Fitting a Minibinder to a Campylobacter Integrase

The surface covered by the binder in this study consisted of one face of a helix, a neighboring loop and the N-terminal segment of an integrase (DUF4102 domain) from Campylobacter sp. RM12175. It presented a mixture of aromatic, aliphatic and charged side chains.

The target sequence, possibly a single domain of the protein, was: MHKKPMTDKELKSLKPTDKIYRKSCSYCGLMVRVMPSGNKYFEFENKANKIRLAIGEYGDISLNKAKEIAFDMLSRLKSGESLKNSGVTFGALADRLLEIKSATLAPSSIKRDRILLQKPKKLLNMDISKITTLDIIEAIKEFENGSDTPKRLFNLISQVYKSANHITRNITTDINYKYTFKSVSKQNYPTLTKTSDIKALMISIDEYNGYIL

The starting design, a helical minibinder of 68 residues, was: MNREEAREYFKRVLKERYPDDYEQLKDSIEIMVNIYLRRKGTITLEEYLKEAYSILDEMLKEAREDEQ

A model of the two together, with the target as the first chain:
Amino acid sequence: MHKKPMTDKELKSLKPTDKIYRKSCSYCGLMVRVMPSGNKYFEFENKANKIRLAIGEYGDISLNKAKEIAFDMLSRLKSGESLKNSGVTFGALADRLLEIKSATLAPSSIKRDRILLQKPKKLLNMDISKITTLDIIEAIKEFENGSDTPKRLFNLISQVYKSANHITRNITTDINYKYTFKSVSKQNYPTLTKTSDIKALMISIDEYNGYIL
Amino acid sequence: MNREEAREYFKRVLKERYPDDYEQLKDSIEIMVNIYLRRKGTITLEEYLKEAYSILDEMLKEAREDEQ
């Protein structure tokens, strides 16, 4: 007898106990972890490979979206891809951010944010845990033209990372925007304007932070 | 293909490929539609089906093993 996948009604009916417990959703290794507080979290589990990875909180992510993510994680596992990465691309998290923001912002604001978030095409398909500060800087530098586009894009990228702090650290906090990018419209200050200068500075900062004793 | 066309296409191929297990797998149809439509332009329908069948086969294998 094949067990049917968990329904949203069944998921909602799971009651907390005084201990953390887990229940299979019977779909692509999807698990739900129920906290004593009543909060519920989705996880991907594959026993054969001894893998357990976080997906997200029920409420932020629907059961159907969690099933979709688990389906994708299982596909990646069978193709030999490493799941040590988060398994979640910057583009997927950007889409999730826009869904969340659509509950409170006008449709025109969401459309503008979506257009901006599509500009850094290299980032969209990268695993968010593998994106470096240099990747972010280079992606934004392509749009330095005296407009406020770089600032708006940086702020949106930071919002994506803030919304994903349960998956990866917000590396945008390592970027000093004013030191790295030109100011809007009237910038004639001596600034770091060459990619080679930016790379040299970022290397120096990394070496300082990781000094060898 | 649009969303309705993809949904009907995946429904048909899953019934044909998995006649005995379709009821267990039909919940995957909308998930498969979402993934394919997001990836079209970078993956062909044939390539996607091959990938999806691998996943559905794994699900059925694991379900049978869990019965014990």

All structures and effects described here came from computation, and none was measured by experiment. Each step introduced one or more mutations into the parent, meaning the best design so far, and was judged against it. Mutated positions always belong to the binder.

Step 1 combined Asp21→Glu/Ala52→Gly/Leu60→Ile, the first in a loop and the others in helix 3. The starting design had no reliable placement on the target, so the old residues had no assignable contacts. The variant was predicted to bind much like the parent, which was retained. It too lacked a settled pose, and so revealed little about these positions.

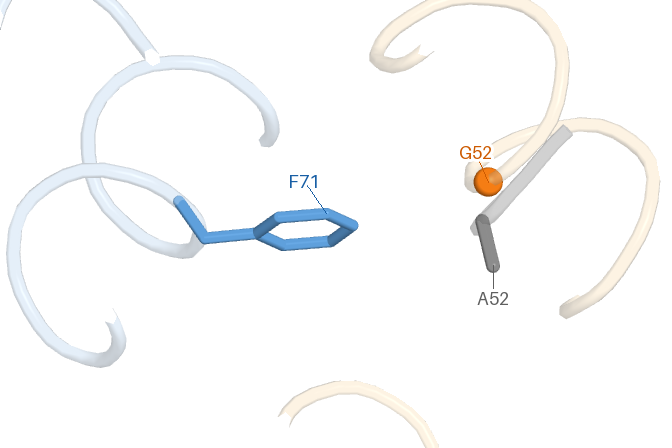
Ala52→Gly is shown near target Phe71, with the old side chain in gray, the new one in orange and target residues in blue. The close-ups each come from a single predicted structure, whose polar contacts are dashed; a bond that most other predictions lack is treated as absent in the text.

Step 2 tested Asn34→Ser/Ser54→Gln/Glu67→Asn, exchanging polar residues in helices 2 and 3, again without known partners. Together they reduced predicted binding and were discarded. With neither design convincingly docked, no contact could account for the difference.

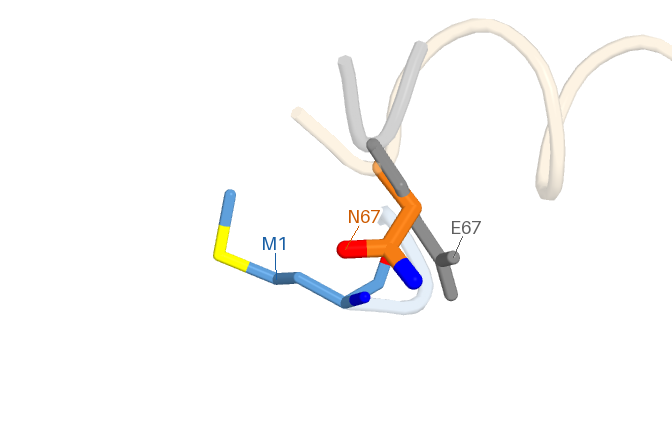
Glu67→Asn is shown beside target Met1.

Step 3 made the single mutation Ile55→Val in helix 3, where the isoleucine likewise had no defined partner. The computed effect was strongly favorable, and the variant became the parent. A credible complex now emerged, with Val55 resting against Phe71, Leu74 and Ser75 of the target helix. Valine keeps the branched, nonpolar character of isoleucine but is one carbon smaller, which suggests that it let the two helices approach closely enough to pack.

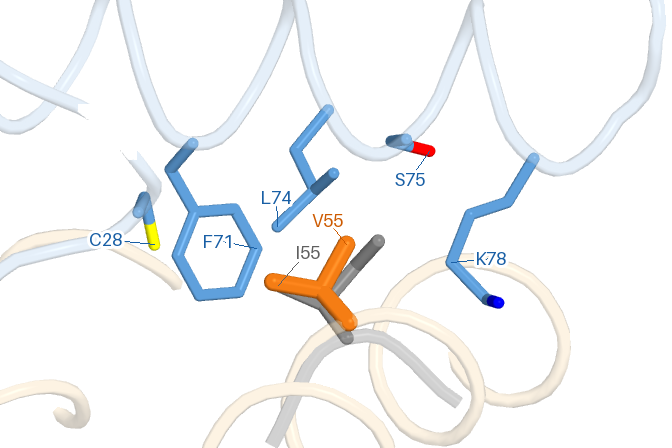
Ile55→Val is shown among target Cys28, Phe71, Leu74, Ser75 and Lys78.

Step 4 introduced Ile31→Glu in helix 2. The isoleucine had lain against the target's Tyr27, Lys67, Glu68 and Phe71. The predicted outcome was a large loss, and the mutation was dropped. The binder no longer had a dependable pose. A carboxylate is costly to strip of water, and here it would probably have been pressed between aromatic rings and close to the negative charge of target Glu68.

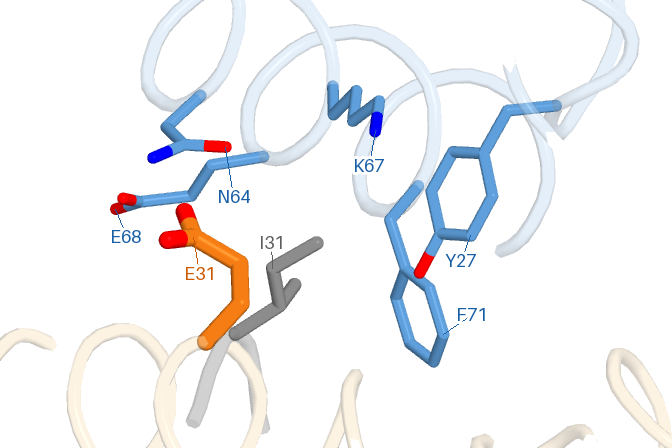
Ile31→Glu is shown with target Tyr27, Asn64, Lys67, Glu68 and Phe71.

Step 5 combined Met32→Val/Ala52→Asp/Met59→Phe. Met32, in helix 2, had packed against target Phe71. In helix 3, Ala52 had grazed the same ring, while Met59 had met the target's Tyr27 and Cys28. The set hurt modelled binding severely and was rejected. No clear pose survived. A shortened side chain, a charge beside an aromatic ring and a rigid, bulky replacement were all plausible causes, but they could not be separated.

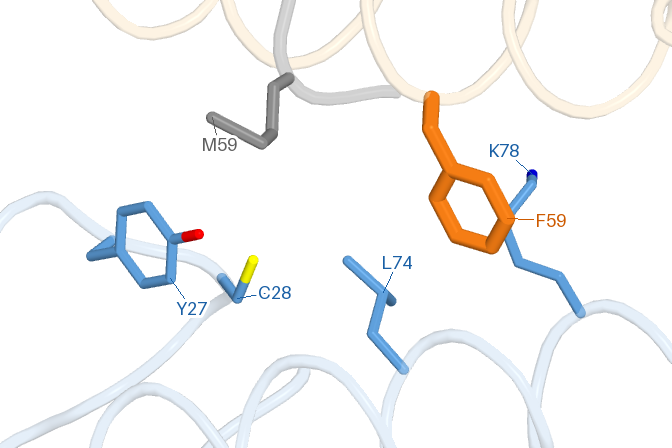
Met59→Phe is shown with target Tyr27, Cys28, Leu74 and Lys78.

Step 6 tested Gln24→Phe in helix 2, where the glutamine had made no lasting contact. Binding was predicted to improve, and the mutation was carried forward. Phe24 packed against target His2. Two hydrogen bonds also appeared, from binder Asn34 to target Glu68 and from binder Glu67 to the backbone of target His2. The phenyl ring probably gave the histidine a flat surface to lean on, helping to hold the target's N-terminus in place.

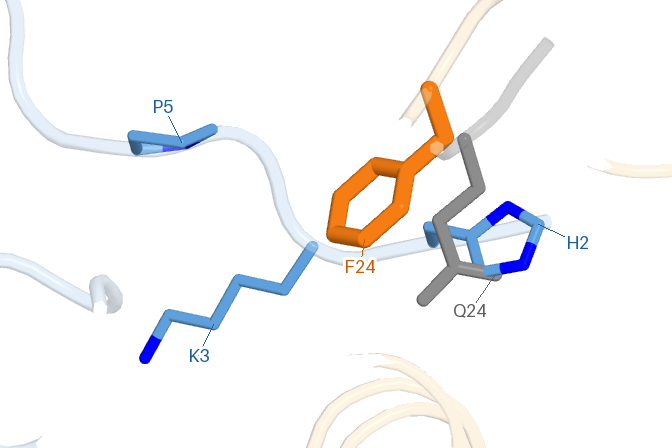
Gln24→Phe is shown near target His2, Lys3 and Pro5.

Step 7 made Arg64→Lys near the end of helix 3. The arginine had no persistent partner on the target. The variant was expected to bind about as tightly as the parent and was not kept. Lys64 did reach target His2, but the exchange preserved the positive charge, and this peripheral contact apparently added little.

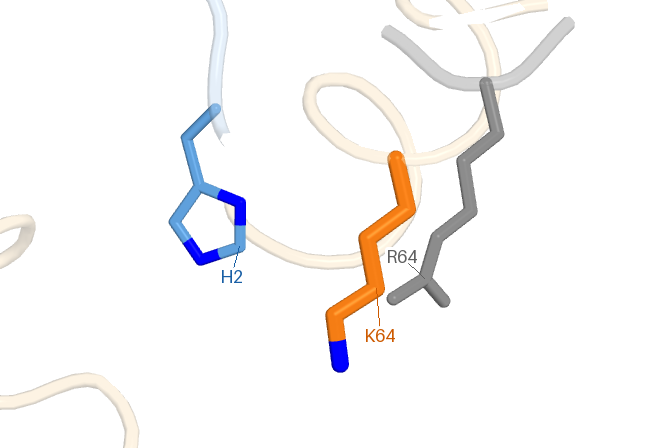
Arg64→Lys is shown beside target His2.

Step 8 introduced Tyr48→Asn in helix 3, replacing a ring that had only brushed target Phe71. Predicted binding stayed essentially as it was, and so did the parent. Asn48 made no regular contact, while binder Arg38 gained a salt bridge to target Asp72. Either the tyrosine had contributed little, or the new ion pair made up for it.

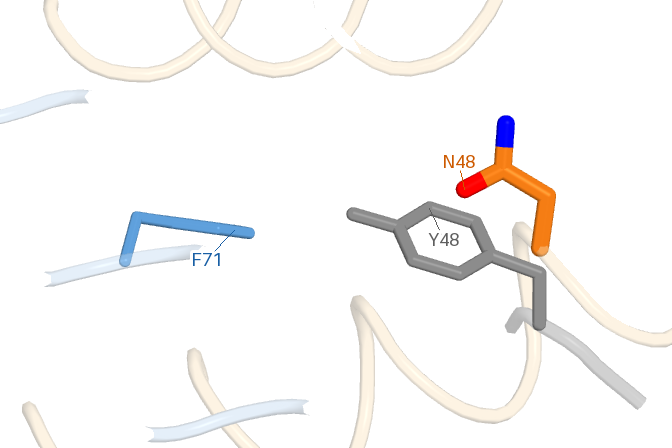
Tyr48→Asn is shown near target Phe71.

Step 9 combined Phe24→Gln/Ala52→Met/Ser54→Gln. The three old residues had packed against the target's His2, Phe71 and Lys78, respectively. The computed effect was unfavorable, and the set was discarded. Met52 and Gln54 kept their predecessors' partners, but Gln24 lost the histidine. Elsewhere, binder Asn34 gained packing against target Glu68, and binder Glu58 left target Leu74. Undoing step 6 was the likeliest cause, although the other two mutations may have contributed.

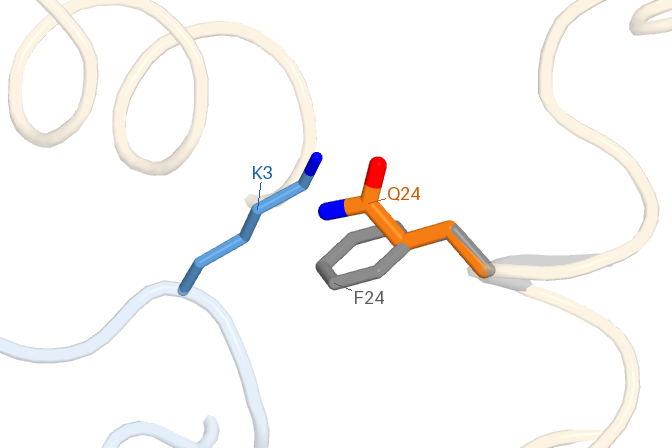
Phe24→Gln is shown near target Lys3.

Step 10 tested Ile31→Met, at the position that touched the target's Tyr27, Lys67, Glu68 and Phe71. The predicted result was neither gain nor loss, and isoleucine was retained. Met31 kept the first three partners but not Phe71, and binder Asn34 packed against target Glu68. Taken with step 4, this suggested that nonpolar character mattered more here than exact shape.

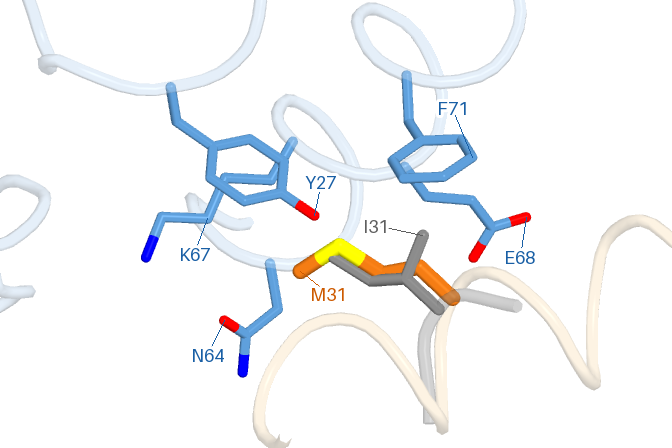
Ile31→Met is shown with target Tyr27, Asn64, Lys67, Glu68 and Phe71.

Step 11 combined Ile35→Met/Arg38→Asp/Glu51→Gln. In helix 2, Ile35 had covered the target's Glu68, Phe71 and Asp72, and Arg38 had formed a salt bridge with target Glu68 while lying near the like charge of target Lys65. Glu51, in helix 3, had hydrogen-bonded to target Ser75. These mutations greatly hurt predicted binding and were rejected.

Met35 retained only target Asp72, and Asp38 now met the target's Val88 and Arg96, which pointed to a rearranged complex. Gln51 kept its hydrogen bond and added target Ser79. Binder Arg39 paired with target Glu81, but binder Arg3 came near the positive charge of target Arg96. The charge reversal and the lost packing at position 35 were the main suspects, though neither was tested alone.

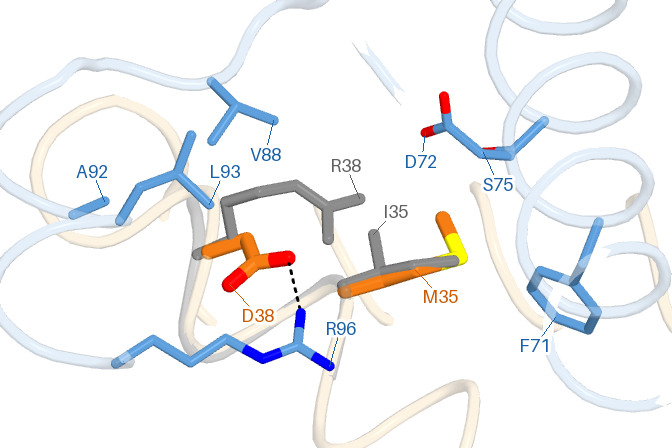
Arg38→Asp and Ile35→Met are shown with target Phe71, Asp72, Ser75, Val88, Ala92, Leu93 and Arg96.

Step 12 made Leu60→Gln in helix 3, where the leucine had only lightly touched target His2. Binding was predicted to deteriorate, so leucine stayed. Gln60 had no stable contact, and binder Leu56 lost its packing against target Phe71. The leucine may therefore have acted indirectly, by supporting the nonpolar side chains that faced the target.

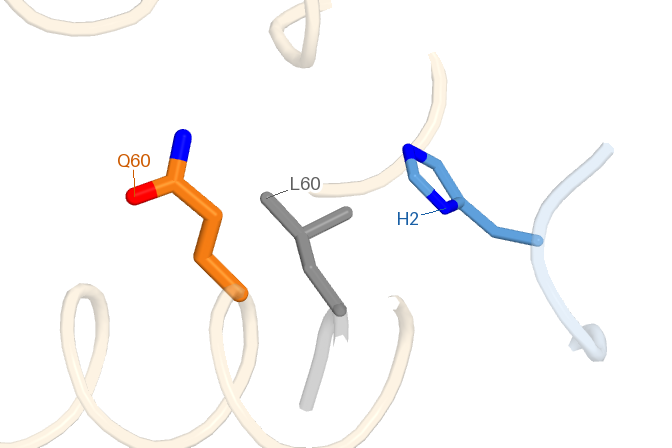
Leu60→Gln is shown near target His2.

Step 13 introduced Ser54→Lys in helix 3. The serine had rested against target Lys78. In the model, the variant bound about as well as the parent, and it was set aside. Lys54 touched the same residue with no evident penalty for the like charge, perhaps because both flexible side chains could turn their amino groups toward water.

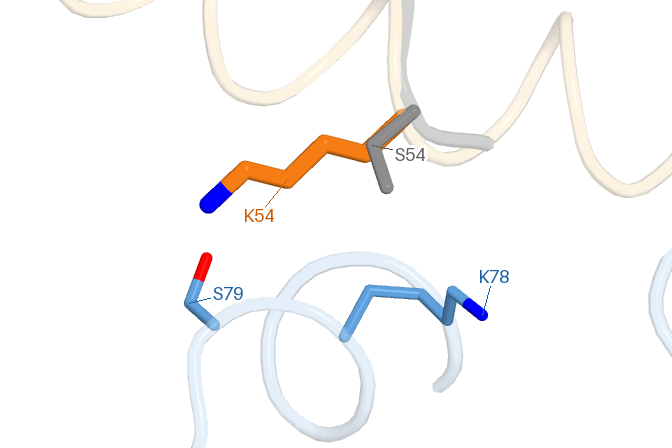
Ser54→Lys is shown with target Lys78 and Ser79.

Step 14 tested Glu67→Ala at the binder's C-terminal end. The glutamate had packed against the target's Met1 and His2 and hydrogen-bonded to their backbone. The mutation boosted predicted binding and passed into the parent. Ala67 gave up those hydrogen bonds but packed against the target's Met1, His2 and Lys3. Binder Ala63 also formed a backbone-to-backbone hydrogen bond with target Lys3, while binder Glu58 lost contact with target Leu74. The small, helix-favoring alanine probably let the target's N-terminus lie closer to the binder.

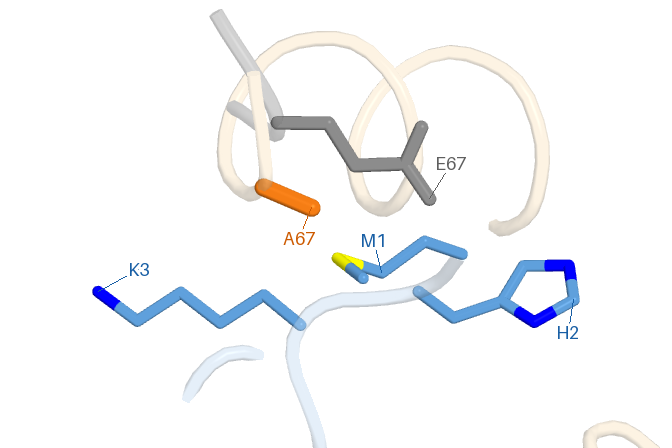
Glu67→Ala is shown with target Met1, His2 and Lys3.

Step 15 made Asp27→Glu in helix 2, where the aspartate had no consistent partner. The computed effect was unfavorable, and aspartate was kept. Glu27 packed against target Pro5 and formed a salt bridge with target Lys67, and binder Glu58 regained target Leu74. However, both contacts with target Lys3 acquired in step 14 disappeared. The longer side chain seemed to have gained an exposed ion pair at the cost of a better-seated N-terminus.

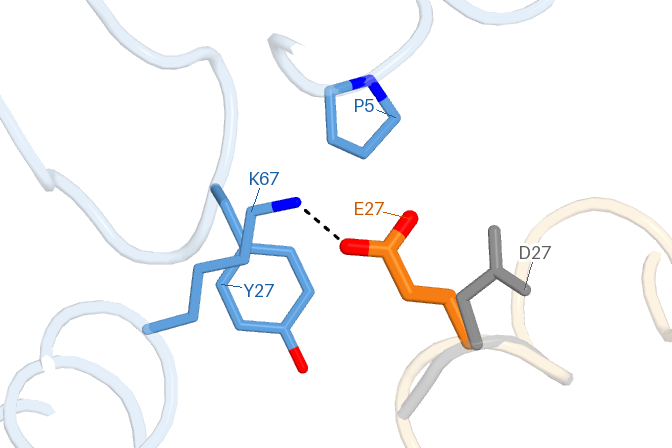
Asp27→Glu is shown with target Pro5, Tyr27 and Lys67.

Step 16 combined Glu51→Gln/Met59→Leu/Arg64→Lys, all in helix 3. Glu51 had hydrogen-bonded to target Ser75, Met59 had packed against the target's Tyr27, Cys28 and Phe71, and Arg64 had skimmed the target's Met1 and His2. The predicted outcome was a gain, and all three were carried forward.

Gln51 hydrogen-bonded to the target's Ser75 and Glu81 and packed against its Ser79. Leu59 kept only target Tyr27, and Lys64 lay against target His2. Binder Arg39 formed a salt bridge with target Glu81, despite approaching target Arg76. An amide can donate a hydrogen bond to a carboxylate that a glutamate would repel, so Gln51 offered a plausible explanation. It was never isolated, however, and had also been present in the poorly faring variant of step 11.

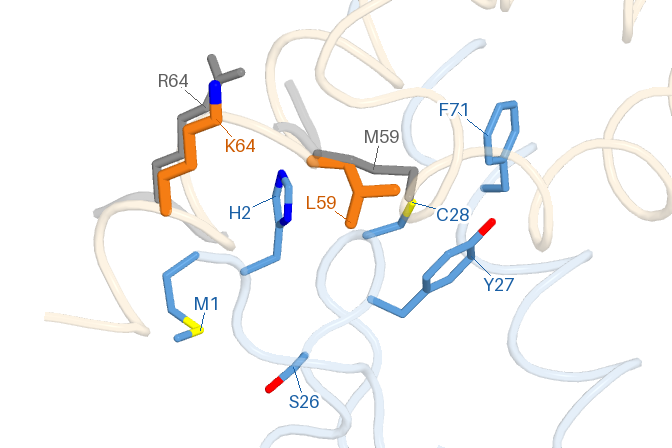
Met59→Leu and Arg64→Lys are shown with target Met1, His2, Ser26, Tyr27, Cys28 and Phe71.

Step 17 combined Arg38→Gly/Gln51→Tyr/Val55→Tyr. Arg38 had paired with target Glu68, Gln51 had bonded to the target's Ser75 and Glu81, and Val55 had packed against its Phe71, Leu74 and Ser75. The set hurt predicted binding badly and was rejected. The complex lost its defined pose. Tyrosine was probably too large for a site where even isoleucine had fared poorly, but the loss of the polar contacts and a glycine within helix 2 could also have been responsible.

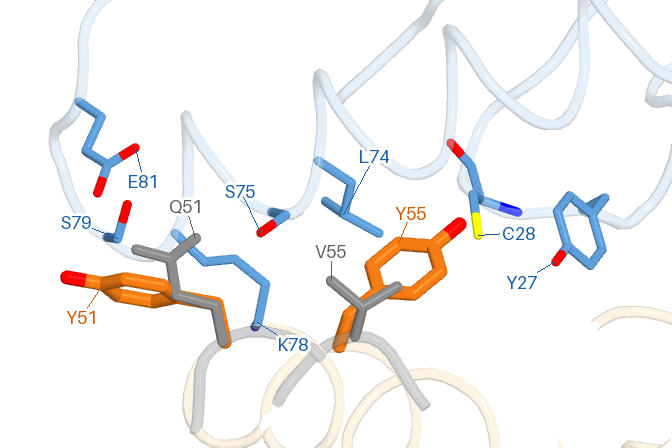
Val55→Tyr and Gln51→Tyr are shown with target Tyr27, Cys28, Leu74, Ser75, Lys78, Ser79 and Glu81.

The best design was thus the product of step 16, carrying Gln24→Phe/Glu51→Gln/Ile55→Val/Met59→Leu/Arg64→Lys/Glu67→Ala. Its interface was modelled with confidence, and its predicted binding far exceeded that of the starting design.

Its sequence was: MNREEAREYFKRVLKERYPDDYEFLKDSIEIMVNIYLRRKGTITLEEYLKQAYSVLDELLKEAKEDAQ

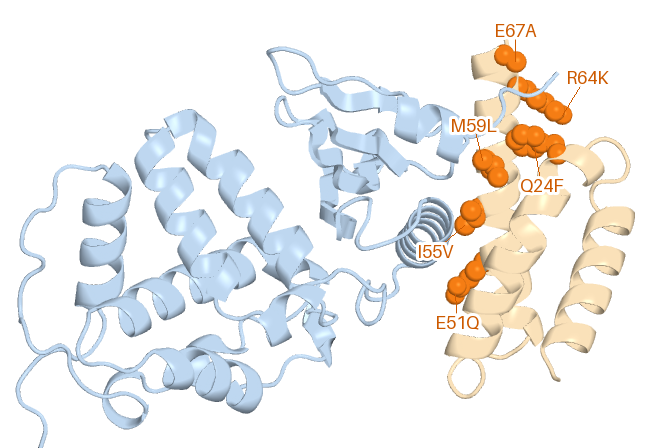
The final complex is shown with the target in pale blue, the binder in pale orange and the side chains that differ from the start as orange spheres.

The predictions favored a nonpolar core built around target Phe71, supplied by the binder's Ile31, Met32, Ile35, Ala52, Val55 and Leu56, with Leu59 against target Tyr27 and Leu60 in apparent support. Position 55 called for a compact side chain, whereas position 31 accepted either isoleucine or methionine. At the target's N-terminus, the models preferred an aromatic ring at binder position 24 and a small residue at 67, leaving room for the backbone hydrogen bond from Ala63.

Around this core, the favored design met the target's acidic residues with complementary groups: Asn34 and Arg38 for Glu68, Arg39 for Asp72 and Glu81, and Gln51 for Glu81 and nearby Ser75. These pairings were not tested individually. Binder positions 48, 54 and 64 tolerated the single substitutions tried. The predictions argued against a charge at 31, a polar residue at 60, a longer acid at 27 and anything bulkier than valine at 55, and, less directly, against giving up the arginine at 38.